# Side-chain edits in a minibinder for an archaeal polyketide cyclase

The target was a polyketide cyclase from Archaea.

Target sequence: MPQFSFEKITTADRNTVYKIFSDYENYQKISSEFFPSIRIRSVRDNVAVVEEHLILGDDEFVIMAKHVTNEPVLHDVFVIGGDAKGSHIQEQFIEIPQGTKILVDVDFKLKGKMKIGGMFSKNRYLQNYEEILDNFIKIAEN

Starting minibinder: DRAELRRLERRADRVAEQMRDVRKREKRRARRGEPPSPALSRELARLERRVSRLFDQMLEVGPPYLVDNSEEIYEEGKRQ

Backbone model:
Amino acid sequence: MPQFSFEKITTADRNTVYKIFSDYENYQKISSEFFPSIRIRSVRDNVAVVEEHLILGDDEFVIMAKHVTNEPVLHDVFVIGGDAKGSHIQEQFIEIPQGTKILVDVDFKLKGKMKIGGMFSKNRYLQNYEEILDNFIKIAEN
Amino acid sequence: DRAELRRLERRADRVAEQMRDVRKREKRRARRGEPPSPALSRELARLERRVSRLFDQMLEVGPPYLVDNSEEIYEEGKRQ
């Protein structure tokens, strides 16, 4: 059960950063290498169910993800179906004098062959995920 | 209903595994310097449609508790 946490700091204002990080419809366009497919299944108020195809560490995850937004403070992603069911990602956005601090908590639930490989691929998953977020930050700063 | 949801989940897992096998075949072709295969691309698209239909069925059969208990799924995992 790989868990990892990290933080990112950016000069972009919190509202701008939040909109980029929570705009799942745009993930495929801005990170197509990591998100080869995104399909919106339902949206109701601040809750959306999204089919995501996500590539981390040369592994493709086919997931049904529940996005819960509390703009501009919190973005939660709960994996409710498919690969890695039971996983949770939380992004917390905090105003600081220099811009925005983003606290990221990832709890990945792997199963089957991915569970075995995931023990050795944890650093690559973290590295790939941080690359995705670094690109989001770059966009928010422009 | 719960039995039907688990059946759909297992079918979706099998389709996802098939998709991974197709992508592995393309990766092996790429390592050999071969161009992308239109046949494998079409197969991947078919599998993607199949998993999407299974997800639709899971949402129809899997009632609010599937969506509502995502935090419970997470919290149970944390106890490990």

All structures here were modeled, so every effect on binding is a prediction rather than a measurement.

## 1. M58Q and G77S

In the starting binder's second helix, Met58 grazed the target's Met64, and Gly77 its Lys109. The variant was a better predicted binder and became the incumbent, the design to build on. Gln58 still only grazed Met64 and Ser77 had no stable partner, so the contacts did not explain the gain.

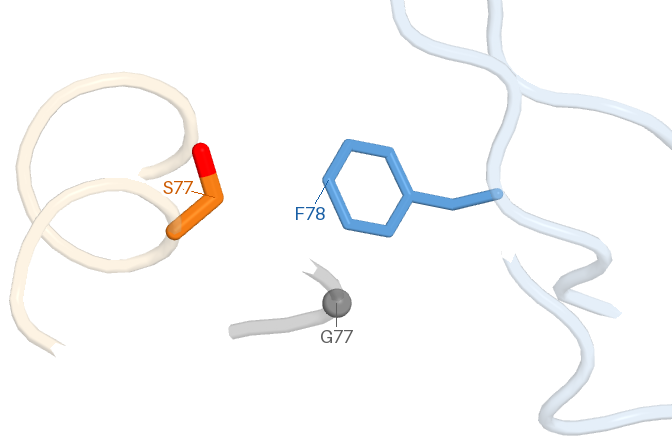
G77S near target Phe78, with the old binder overlaid on the new pose (old residue gray, new orange, target blue). Each close-up shows one of several predicted models, with close polar atoms joined by dashes; the text goes by what most predictions agree on, which may be fewer bonds.

## 2. D56E and S77R

The binder's Asp56 formed a salt bridge with target Arg41, while Ser77 was unengaged. Predicted binding was about the same, and the incumbent stayed. In a shifted pose, Glu56 kept the bridge and Arg77 skimmed the target's Asp76, Phe78, His88 and Gln90, probably too lightly to matter.

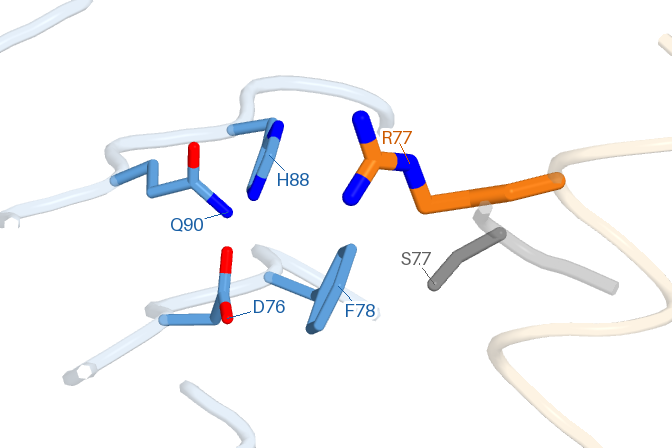
S77R with target Asp76, Phe78, His88 and Gln90, the old binder overlaid on the new pose.

## 3. E9D and R20W

On the first helix, Glu9 paired with target Lys85. Arg20 bridged to the target's Asp83, hydrogen-bonded to its Glu60 backbone and lay against its Met114. The edits were computed to be strongly unfavorable. Asp9 kept its bridge, but Trp20 lost both polar links and settled against target Asp59, Lys113 and Met114. The pose shifted, perhaps to accommodate the bulky ring.

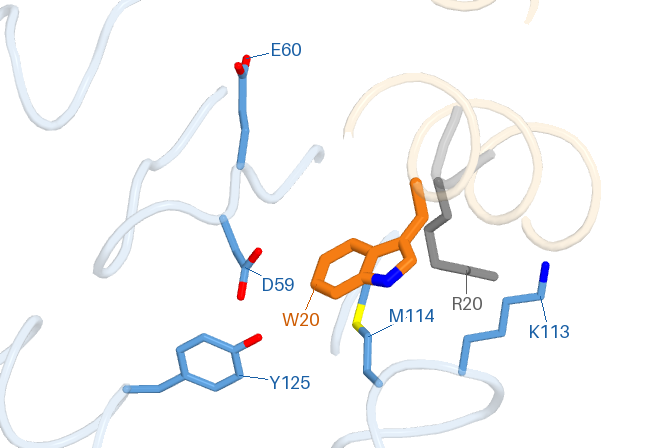
R20W with target Asp59, Glu60, Lys113 and Met114, the old binder overlaid on the new pose.

## 4. E17Q, S52R and D56E

Binder Glu17 and Asp56 formed salt bridges with target Lys113 and Arg41, respectively, and Ser52 hydrogen-bonded to the target's Arg41 and Glu51. Predicted binding was far weaker. The variant could not be placed reliably, leaving its contacts unknown. An arginine at 52 may have crowded and repelled Arg41.

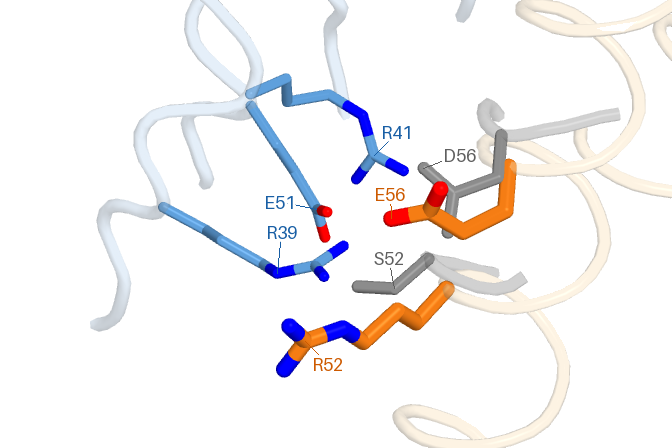
S52R and D56E overlaid on the earlier pose, with target Arg39, Arg41 and Glu51.

## 5. Q58N and L59M

Binder Leu59 rested on target Met64, which Gln58 also brushed. This was a much poorer predicted binder, with no dependable pose. Although both edits were conservative, flexible methionine may have been a poor substitute for branched leucine.

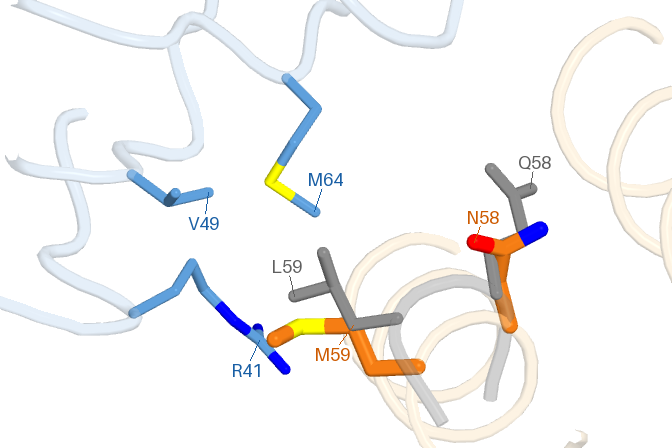
L59M and Q58N with target Arg41, Val49 and Met64.

## 6. M19T and R23L

Binder Met19 touched target His53, while Arg23 lay along the target's Pro36 and Glu60, forming a salt bridge with the latter. The pair was expected to reduce affinity sharply. The binding geometry became uncertain, plausibly because leucine could not pair with an acid and threonine had less reach.

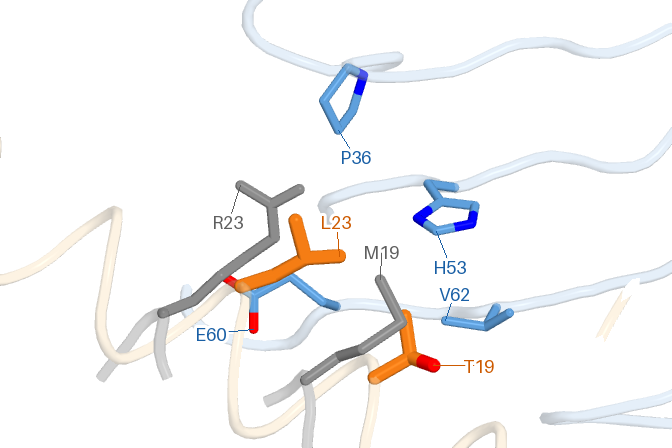
R23L and M19T with target Pro36, His53, Glu60 and Val62.

## 7. A16L and P63Y

The binder's small Ala16 sat against target Val62, and Pro63 had no lasting contact. Predicted binding was stronger, and both edits were carried forward. Leu16 covered the target's Val62 and Gly82, Tyr63 leaned on its Arg44, and a shift in pose settled binder Gln58 against target Met64. The larger side chains probably buried more surface, though neither was tested alone.

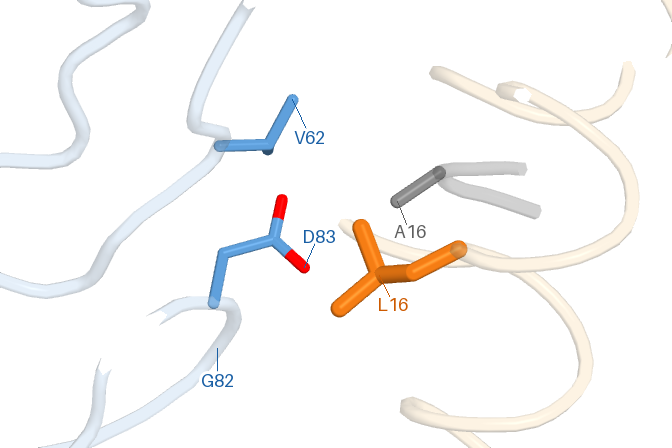
A16L with target Val62, Gly82 and Asp83.

## 8. E9R, E17Q and S77E

Binder Glu9 bridged to the target's Lys85, Glu17 now just brushed its Lys113, and Ser77 met its Lys109. Expected affinity hardly changed, so the incumbent remained. Arg9 hydrogen-bonded to the target's Ile80 backbone but brought positive charge near Lys85. Gln17 was free, and Glu77 touched Lys85. A new bridge from binder Asp13 to that lysine may have offset the lost one.

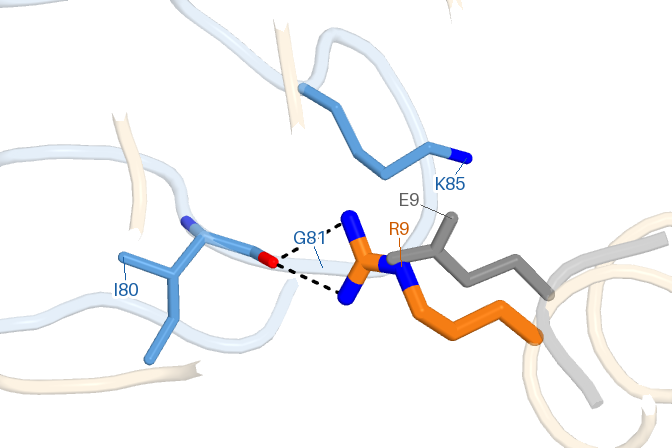
E9R with target Ile80, Gly81 and Lys85.

## 9. R20L, E48Q and E71D

Binder Arg20 engaged the target's Asp83 and Met114, Glu48 its His53, and Glu71 its Phe78. The set was computed to be roughly neutral and was not kept. Leu20 lay against target Lys113 and Met114, Gln48 hydrogen-bonded to target Glu51 and His53, and Asp71 stayed on Phe78. The Asp83 salt bridge therefore seemed replaceable, at least alongside these new contacts.

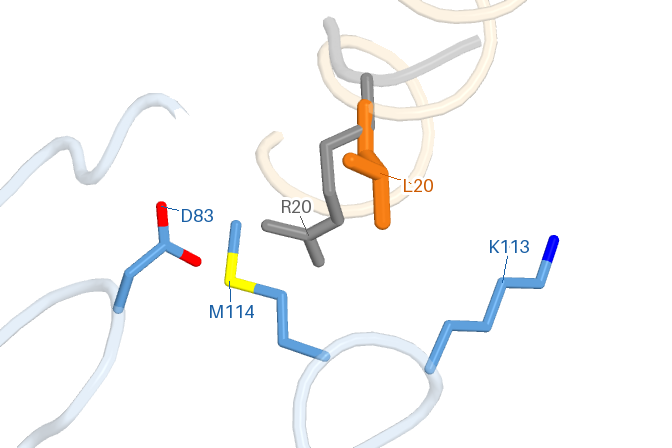
R20L with target Asp83, Lys113 and Met114.

## 10. D13W and F55V

Binder Asp13 paired with target Lys111, and Phe55 nestled among the target's Glu51, Val62, Ile63, Met64 and Gly82. The variant was a far poorer predicted binder, and no trustworthy complex emerged. Valine was probably too small to fill the ring's place, although trading a salt bridge for tryptophan could also have hurt.

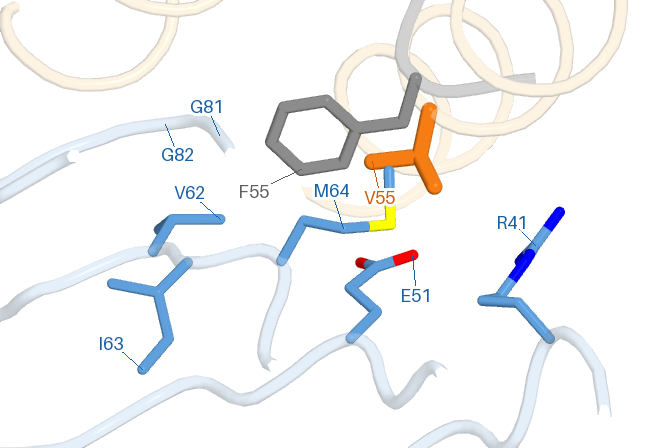
F55V with target Glu51, Val62, Ile63, Met64 and Gly82.

## 11. R2L, V15T and D56E

Neither Arg2 nor Val15 of the binder consistently reached the target, while Asp56 bridged to target Arg41. Together the edits were computed to be favorable, making this the incumbent. Leu2 and Thr15 remained unengaged and Glu56 only grazed Arg41, so the contacts offered no explanation.

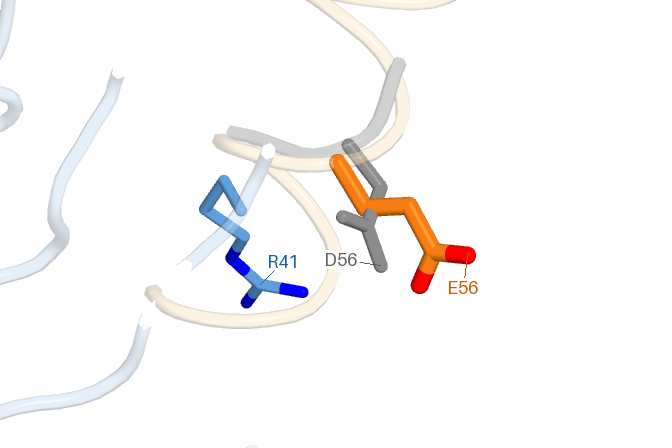
D56E with target Arg41.

## 12. K24T and E71F

Binder Lys24 sat near the like-charged target Lys113, and Glu71 rested on target Phe78. Predicted binding was essentially unchanged, and the incumbent stood. Neither new side chain found a regular partner. Relief from repulsion may have balanced the lost packing, or both may have mattered little.

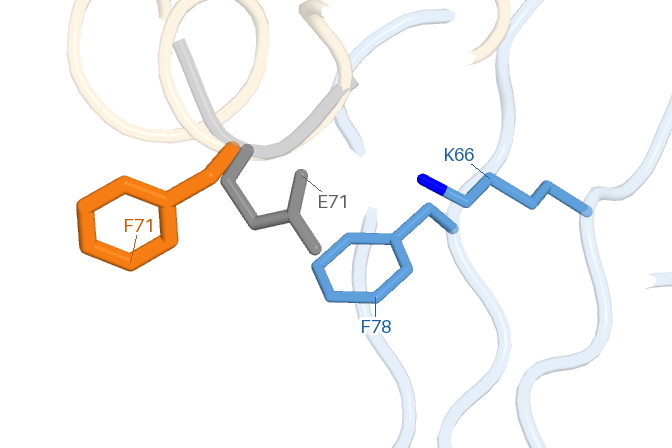
E71F with target Lys66 and Phe78.

## 13. S52E and L59W

Binder Ser52 now hydrogen-bonded to the target's Arg39, Arg41 and Glu51, and Leu59 fitted against its Arg41, Val49 and Met64. These edits were expected to reduce affinity greatly. Glu52 bridged to both arginines but sat close to the negative Glu51, while Trp59 kept leucine's partners. Repulsion or added bulk may have disturbed nearby packing, since binder Phe55 lost target Ile63 and Gln58 lost target Met64.

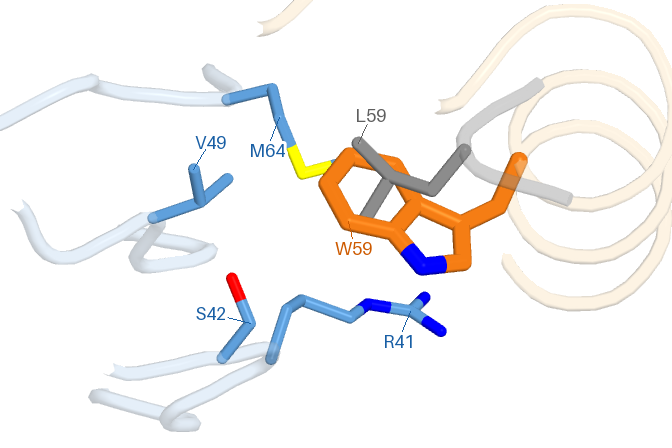
L59W with target Arg41, Ser42, Val49 and Met64.

## 14. K27N and L66F

Binder Lys27 hydrogen-bonded to the target's Asp58 backbone, and Leu66 lightly touched its Met64 and Ile80. The result was a poorer predicted binder. Phe66 lay against Ile80 and made a backbone hydrogen bond to target Lys66, but the shorter Asn27 lost its hold. Binder Val67 and Glu71 also lost packing, and these costs apparently outweighed the gains.

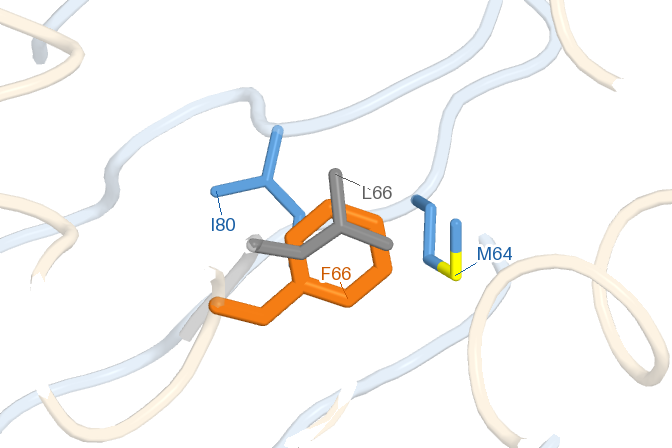
L66F with target Met64 and Ile80.

## 15. S52W, E71Y and K78E

Binder Ser52 bonded to the target's Arg39, Arg41 and Glu51, Glu71 met its Phe78, and Lys78 skimmed its Asp107 and Lys109. Predicted binding was weaker. In a shifted pose, Trp52 spread over target Arg39, Glu51, Glu52 and Val62, while Tyr71 and Glu78 were unengaged. Extra surface seemingly did not make up for serine's hydrogen bonds and the other lost contacts.

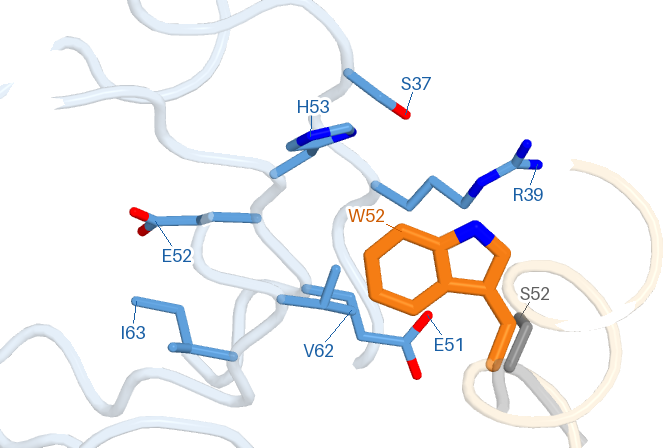
S52W with target Arg39, Glu51, Glu52 and Val62.

## 16. E9Y and R23K

Binder Glu9 paired with target Lys85, and Arg23 both bridged to and lay along target Glu60. The combination was computed to be unfavorable. Tyr9 exchanged its bridge for contact with target Ile80, Gly81 and Lys85, including a hydrogen bond to the Ile80 backbone. Lys23 kept its bridge but lost the packing, hinting that charge was only part of arginine's contribution.

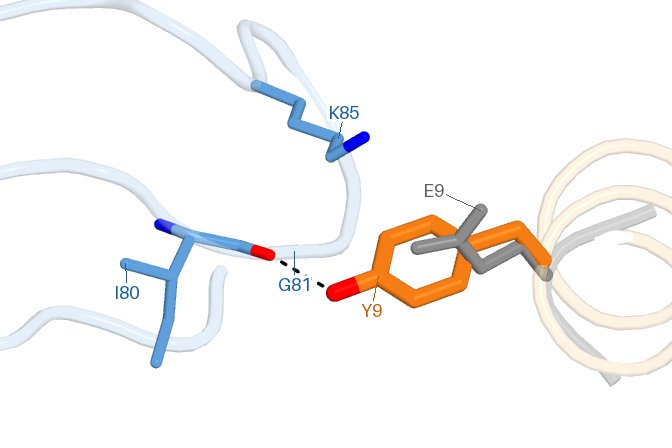
E9Y with target Ile80, Gly81 and Lys85.

## What this target wants from a binder

Variant 11 was the best overall, a far better predicted binder than the start, with a confidently modeled interface. It carried R2L, V15T, A16L, D56E, M58Q, P63Y and G77S.

Final sequence: DLAELRRLERRADRTLEQMRDVRKREKRRARRGEPPSPALSRELARLERRVSRLFEQQLEVGYPYLVDNSEEIYEESKRQ

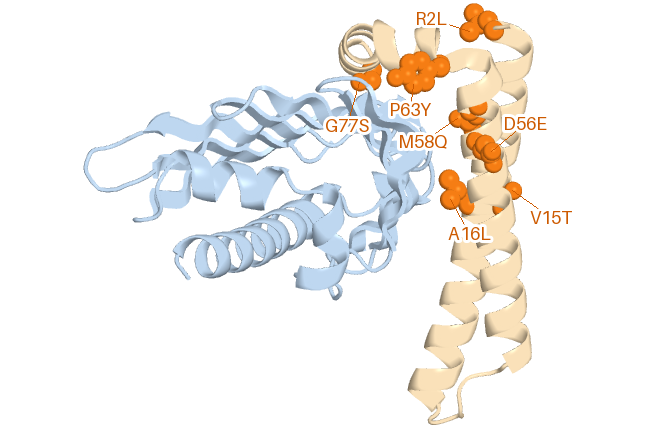
The final complex, with the target pale blue, the binder pale orange and the changed side chains as orange spheres.

Because edits always came in groups, preferences at single positions remained inferences. The predictions favored a hydrophobic center over the target's Val49, Val62 and Met64, built from an aromatic ring at binder position 55 and leucines at 16 and 59. Binder Tyr63 extended the packing to target Arg44, while the unedited Val67, Ser70 and Tyr74 covered the target's Lys66, Phe78 and His88.

Around that center, they favored a small hydrogen-bonding serine at 52, arginine at 23 against target Glu60, and lysine at 27 reaching the target's Asp58 backbone. Acids at 9 and 13 paired with target lysines, though position 9 tolerated arginine in one combination. Positions 71 and 77 appeared permissive.

The predictions disfavored variants that shrank Phe55, put large or charged residues at 52, replaced Leu59 or Arg23, or placed tryptophan at 20.